# Interface swaps in a nanobody against a Brucellaceae cold-shock domain protein

Target, a cold-shock domain (CSD) protein from Brucellaceae: MPLGKLKAWRNGYGFIETETGSDMFVHITAFQLAGEEPEVGAVYSYKNGIFKDKIIATHLKRVDEHGDG

Starting nanobody: QVQLQESGGGLVQPGGSLRLSCAASGGSISNSEMSWVRQAPGEGREWVSSIGAKGDITFYADSVKGRFTIARDNVKNTLYLLMDSLKSDDTAVYYCAKYDTKYYYGSRIHWGQGTQVTVSS

Co-folded model of the target and the binder:
């Protein structure tokens, strides 16, 4: 499962810094469907999807720092 | 200006194997994330796999995990998709995609021409 840090947020969309080195677009609906809030600096797991010729992040889940220090 | 040309598609029986190639010219892929994306007839595009610039980090769609392998050869400036255990649902045009990271906040994607893969008995 790829992991990424939300590096920037605008009204309604943002960008995730990915492990493969590219910034990935994410729309607010991905957070809403996941029951998550967009928080710059937070790490999320996600799946890659396609929308209008963009590779986007879908199925987000906040990665909990509980237990790893 | 990078140009991407896929090849290696064709007709194959279920259970068969195929290797796709994406040759890049007019620019290097060695510093870029690369992806494979496919589009079945009458459907939207589906992300298949991505590989980081060094080739050490790879990700796959659940529908292809364990069957497909993405690889790159930065010396030959070529991306590969090794497809095993092919199913009829894998029938699609397969596109190579290169991330252009020169744009701040978001990558522009350069798309290839596509190569047809048809899996039928």
């Amino acid at each position: 499962m790829p992991l990424g840090k939300l590096k920037a947020w605008r009204n309604g969309y943002g960008f995730i810094e990915t492990e493969t080195g590219s910034d990935m677009f994410v729309h607010i609906t991905a957070f809403q469907l996941a029951g998550e809030e967009p928080e710059v600096g937070a790490v999320y797991s996600y799946k890659n999807g396609i929308f209008k010729d963009k590779i986007i992040a879908t199925h987000l889940k906040r990665v909990d720092e509980h237990g790893d220090g | 200006q990078v140009q991407l040309q896929e090849s290696g598609g064709g007709l194959v029986q279920p259970g068969g194997s195929l290797r796709l190639s994406c040759a890049a010219s007019g620019g290097s892929i060695s510093n870029s994330e690369m992806s494979w994306v496919r589009q079945a007839p009458g459907e939207g595009r589906e992300w298949v796999s991505s590989i980081g610039a060094k080739g050490d980090i790879t990700f796959y769609a659940d529908s292809v995990k364990g069957r497909f392998t993405i690889a790159r050869d930065n010396v030959k400036n070529t991306l590969y998709l090794l497809m095993d255990s092919l199913k009829s649902d894998d029938t699609a045009v397969y596109y190579c995609a290169k991330y252009d990271t020169k744009y701040y906040y978001g990558s522009r994607i350069h798309w290839g021409q596509g190569t047809q893969v048809t899996v039928s008995s």

At the outset, CDR1 and CDR2 met the target's E19–S22 loop, the framework lay against target N48, I50, D53 and I55, and CDR3 reached target K7, A8, F15, S22 and I55. Numbering is sequential along each chain and follows no antibody scheme.

None of these nanobodies was made or assayed; all structures and outcomes were computed. Each round was compared with the parent sequence, the best design up to that point.

## CDR3 and CDR2 contacts

Round 1 introduced Y99L and I109N, and predicted affinity increased. Leucine preserved the tyrosine's packing against target S22 and I55 with less bulk, whereas N109 only grazed target I55, where isoleucine had packed. Binder Y103 and Y104 replaced Y105 against target F15. Both swaps were kept.

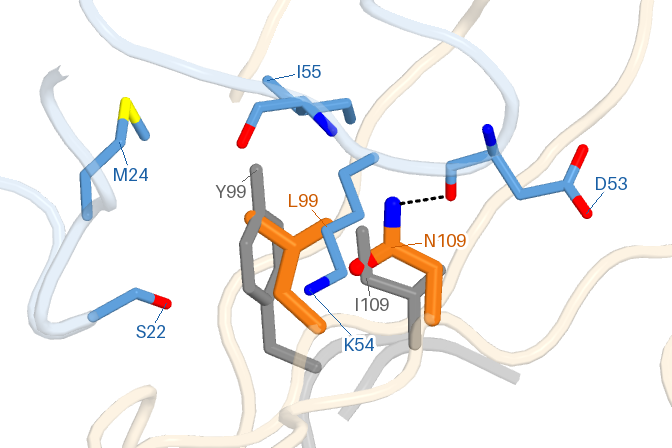
Y99L and I109N beside target S22 and I55, with old side chains gray, new ones orange and target residues blue. The close-ups each come from a single predicted structure, whose polar contacts are dashed; the text follows the consensus of the predictions, so the two can differ.

Round 2 combined I51V, I57R and S107G, which were expected to hurt. Arginine traded packing against target E19 and T20 for a salt bridge to E19, while binder E33 lost its hydrogen bonds to target S22, possibly the costlier change. The other two positions had little target contact. The parent sequence stood.

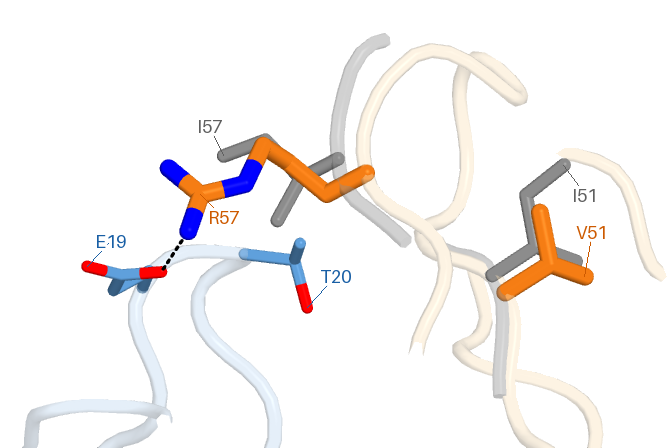
I57R and I51V near target E19 and T20.

## Around the target's T20–D23 loop

With E33D, Y103S and Y104E in round 3, predicted affinity decreased, and the swaps were dropped. E33 had hydrogen-bonded to target T20 and S22, and both tyrosines had lain against target F15. The variant could not be placed reliably, so lost reach and aromatic surface were only possible causes.

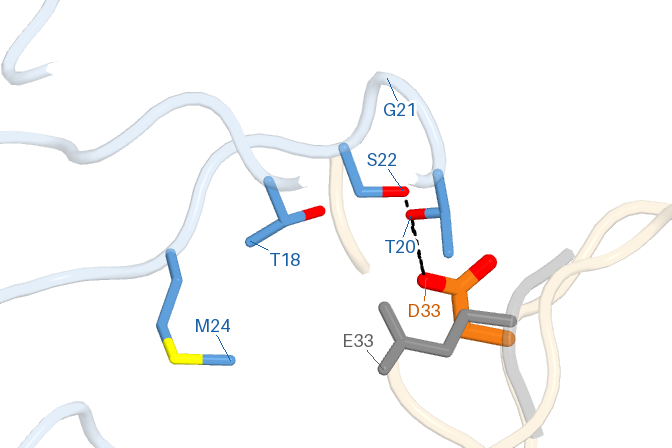
E33D beside target T20, G21 and S22.

Round 4 brought E33T, A53H and Y103P, together expected to enhance affinity greatly. In CDR1, threonine retained the hydrogen bonds to target T20 and S22 and added others involving the backbone. In CDR2, where alanine had hardly reached the target, H53 formed a backbone-to-backbone hydrogen bond with target T20 and packed against G21. P103 still met target F15 and D23, and binder K102 gained a salt bridge to that aspartate. Closer pairing with the loop probably contributed, and all three swaps were carried forward.

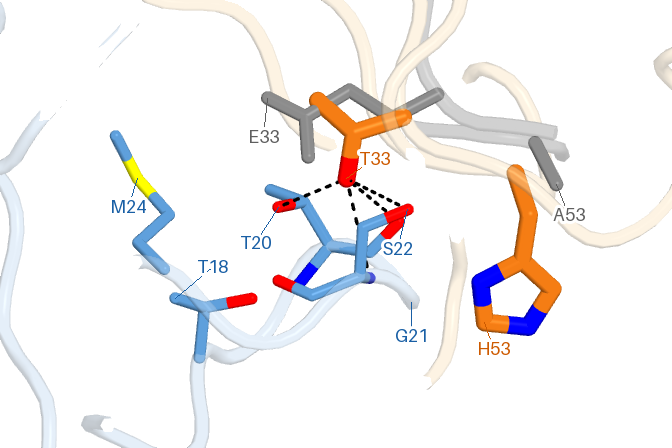
E33T and A53H alongside target T20, G21 and S22.

The single CDR2 swap of round 5, T58A, was expected to help and was retained. Neither residue contacted the target consistently. Neighboring F59 gained packing against target M1 and T20 while I57 lost contact with T20, suggesting an indirect effect through the seating of CDR2.

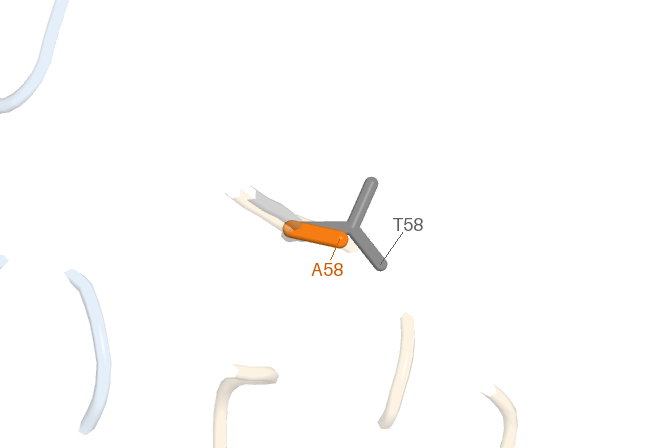
T58A, with no target residue near enough to be drawn.

## CDR3 and the target's strands

Round 6 applied S28T, N31G and S107N, giving what was expected to be a stronger binder. S107 had only brushed target K54; asparagine packed against target F25 and hydrogen-bonded with K54 and the backbone of I55. Binder T101 also settled against target F15, D23 and F25. The longer amide side chain plausibly anchored CDR3, although the CDR1 swaps, which made little or no contact, could have contributed. All three entered the parent sequence.

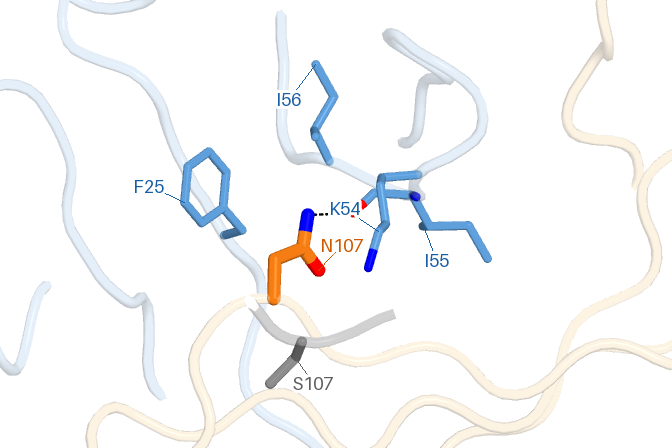
S107N with target F25, K54, I55 and I56.

In round 7, K102I was expected to reduce affinity sharply and was discarded. Lysine had lightly touched target F15 and D23, whereas isoleucine made no lasting contact. Binder T101 lost target F25, and P103 lost target K7 and A8. Removing a positive charge near the aspartate, or adding a branched side chain, may have disturbed CDR3.

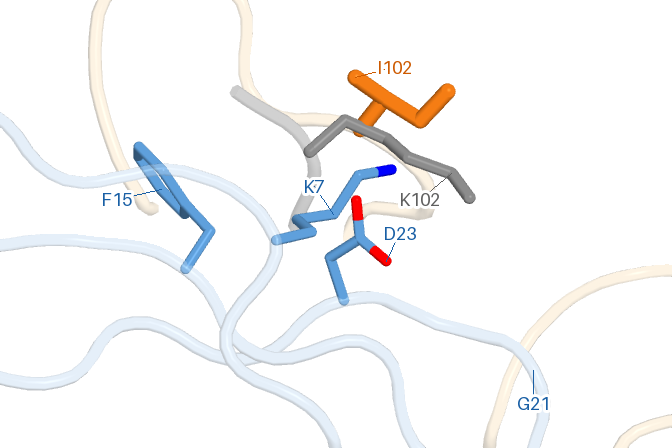
K102I near target K7, F15 and D23.

Round 8 tested the reversion L99Y, and predicted affinity fell steeply. Tyrosine packed against target S22 and I55 but lacked leucine's backbone hydrogen bond to S22. Binder T101 also lost its backbone pairing with target D23 and its packing against F15 and F25. The larger ring probably displaced the adjoining loop, and leucine stayed.

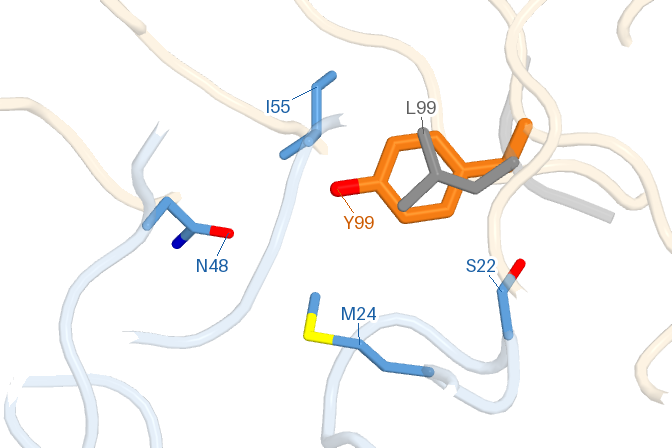
L99Y among target S22, M24 and I55.

The round 9 variant, carrying I57V and L99M, was expected to be a much weaker binder and was set aside. Valine scarcely reached target E19, where isoleucine had packed. Methionine met target M24 and I55 without the backbone bond to S22, and binder N107 lost its bonds to target K54 and I55. Hydrophobic character alone seemed insufficient at these positions.

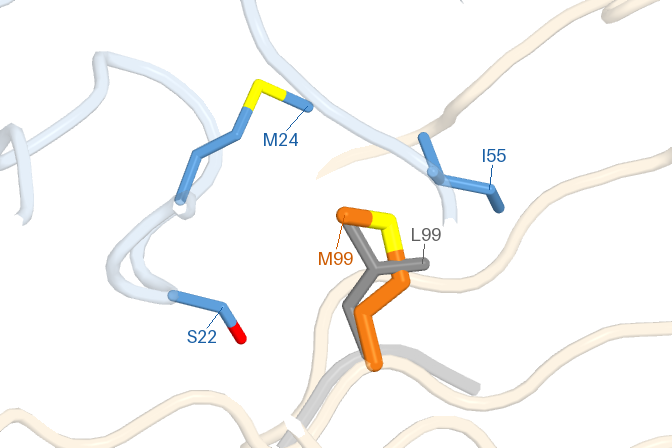
L99M beside target S22, M24 and I55.

In round 10, A97K, K102E and N109R were expected to hurt considerably and were not kept. No dependable complex emerged. A97 had lain beside target I55 and N109 had bonded to its backbone, so long cationic side chains may have crowded that hydrophobic spot. E102 might also have repelled target D23.

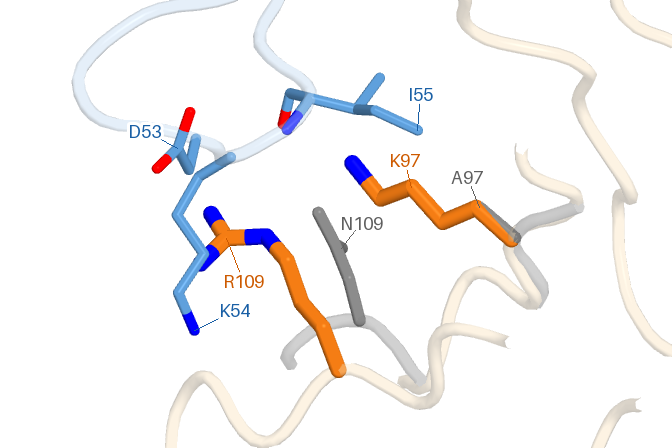
N109R and A97K overlaid on the parent's pose, near target D53, K54 and I55.

## The target's N terminus, loop and aromatic patch

Round 11 made the swaps G52L, F59Y and R108E; predicted affinity decreased greatly, and the parent sequence remained. F59 had packed against target M1, P2 and T20, while G52 and R108 had skimmed target T20 and K54, respectively. Extra bulk in CDR2 may have interfered, but the variant's placement was too uncertain to tell.

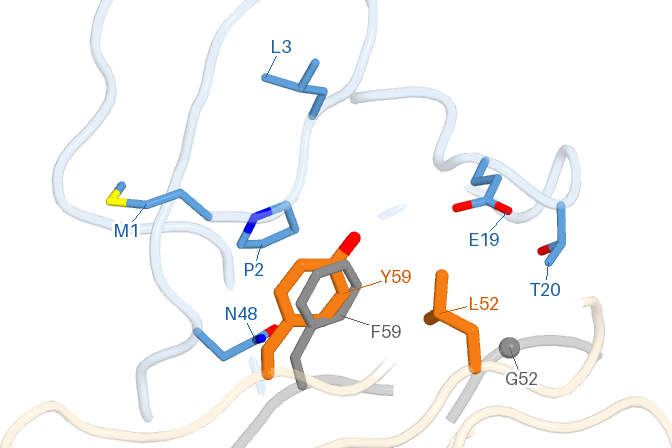
F59Y and G52L near target M1, P2 and T20.

T33D, K102T and P103S, in round 12, were expected to reduce affinity substantially and were rejected. Aspartate still hydrogen-bonded to target T20 and S22 but lacked threonine's backbone-mediated bonds. Serine surrendered proline's packing against target K7, A8 and F15, and T102 made no stable contact. The nanobody shifted, and H53 lost its backbone bond to target T20.

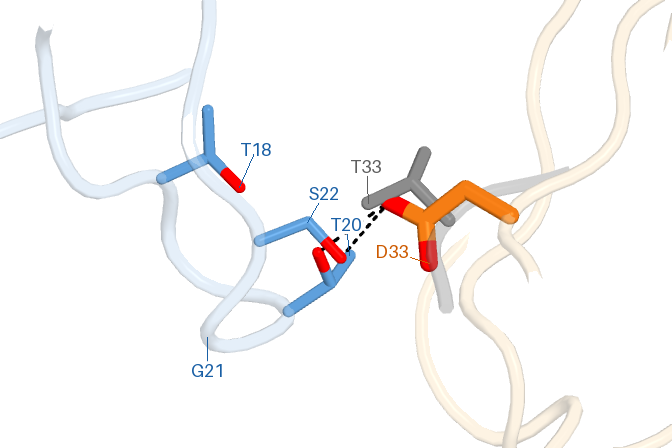
T33D facing target T20, G21 and S22.

Round 13 joined F59M, A97W and L99Y in a design expected to bind far more weakly, which was not adopted. Its binding geometry was unresolved. The swaps removed the ring against target M1 and P2 and added bulk beside target I55. L99Y had been unfavorable alone, so the others' roles remained unclear.

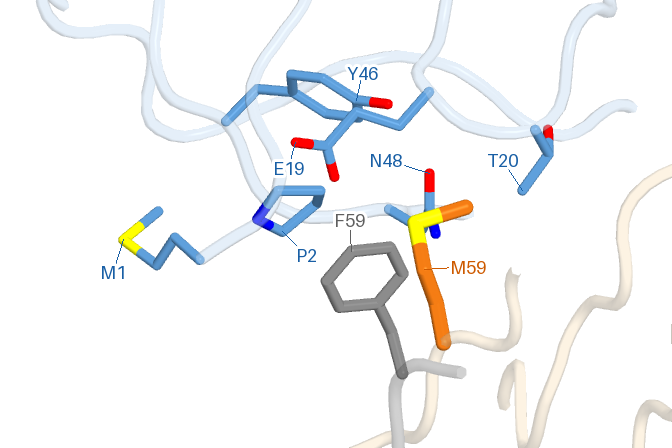
F59M near target M1, P2 and T20.

With S50G, F59V and N107T in round 14, predicted affinity dropped markedly, leaving the parent sequence unchanged. No trustworthy arrangement was found. S50 had made only glancing contact with target N48. The shorter V59 and T107 may have fallen short of the target's N terminus and I55 backbone, respectively.

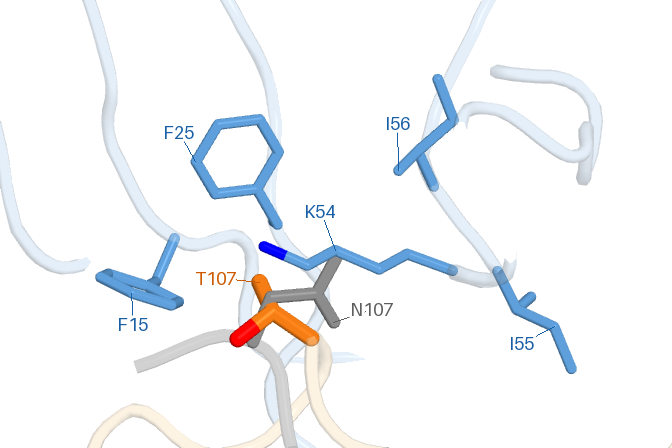
N107T beside target F25, K54 and I55.

Round 15 introduced T101M, K102W and P103V, which were expected to hurt greatly and were dropped. T101 and P103 had covered target F15, with T101 also pairing with the backbone of target D23. Larger residues and the loss of proline's rigidity could have reshaped this segment, although the new contacts could not be established.

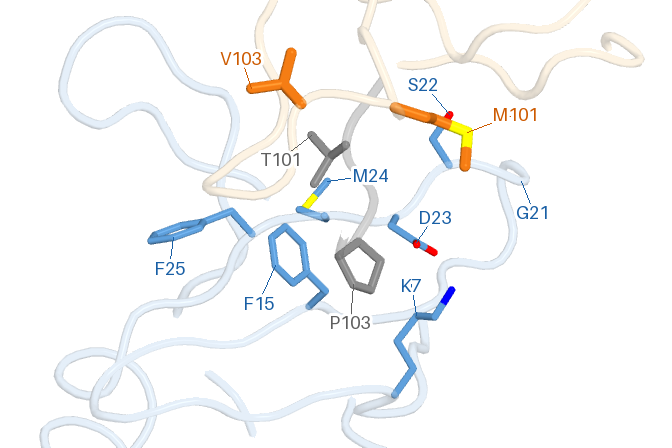
T101M and P103V near target K7, F15, D23 and F25.

F59R alone, in round 16, was expected to reduce affinity severely, so phenylalanine was retained. The variant had no well-defined position on the target. A flexible, charged side chain was presumably a poor substitute for a ring resting against the nonpolar surfaces of target M1, P2 and T20.

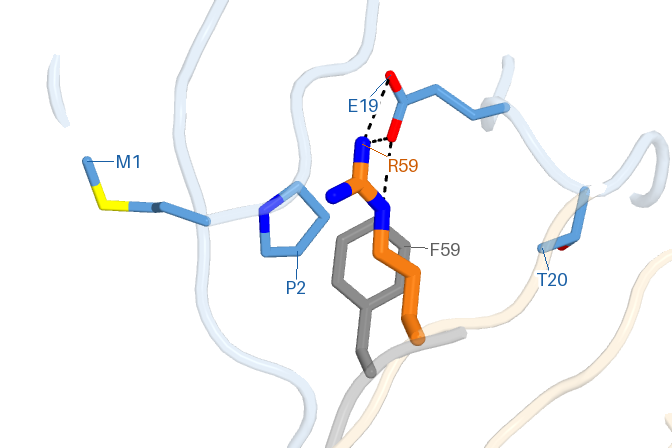
F59R with target M1, P2, E19 and T20.

Round 17 combined T33E, L99Y and K102R, with a large decrease in predicted affinity, and none was kept. Glutamate bonded to the side chains of target T20 and S22 but not their backbone. Y99 again lacked the backbone bond to target S22, R102 had no persistent contact, and binder H53 lost its bond to target T20.

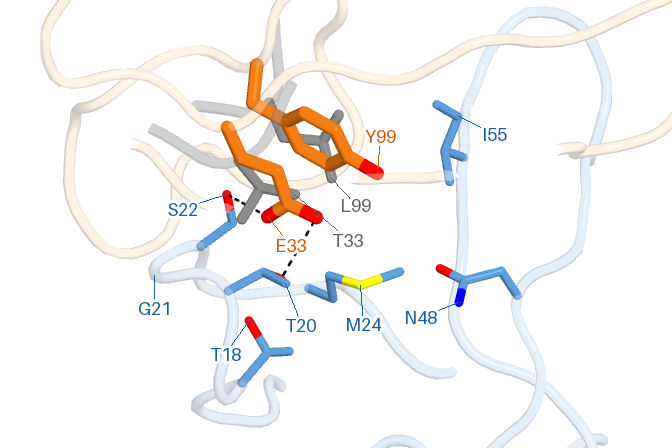
T33E and L99Y near target T20, S22 and I55.

In round 18, T33D, K102R and P103S were expected to give a much weaker binder and were discarded. Aspartate again missed the backbone of target T20 and S22, and neither R102 nor S103 held a contact. Binder H53 and L99 also lost their backbone bonds to that loop, suggesting that these interactions depended on one another.

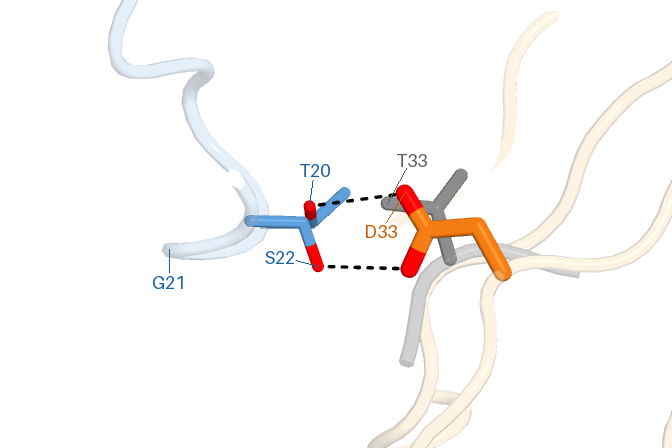
T33D next to target T20, G21 and S22.

## The whole interface

The best design came from round 6 and carried S28T, N31G, E33T, A53H, T58A, Y99L, Y103P, S107N and I109N. It had a confidently modelled interface and was expected to be a far stronger binder than the starting nanobody.

Final sequence: QVQLQESGGGLVQPGGSLRLSCAASGGTISGSTMSWVRQAPGEGREWVSSIGHKGDIAFYADSVKGRFTIARDNVKNTLYLLMDSLKSDDTAVYYCAKLDTKPYYGNRNHWGQGTQVTVSS

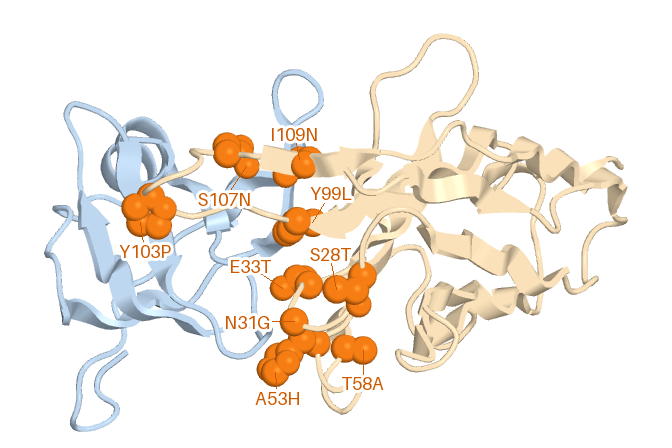
The final complex, with the target pale blue, the binder pale orange and side chains that differ from the start as orange spheres.

The predictions favored close, backbone-mediated hydrogen bonding to the target's T20–D23 loop, supplied by a small, neutral T33 together with H53, L99 and T101. They favored compact T101 and P103 over target F15, an amide at 107 reaching the backbone of target I55, and phenylalanine at 59 against target M1 and P2. Framework V37, W47 and W111 covered the hydrophobic target residues I50 and I55, while R45 paired with target D53.

Single swaps argued most clearly against tyrosine at 99, arginine at 59 and isoleucine in place of K102, despite that lysine's slight contact. Acidic residues at 33, methionine at 99, serine at 103 and bulk at 52 or 97 were also disfavored, though only tested in combinations.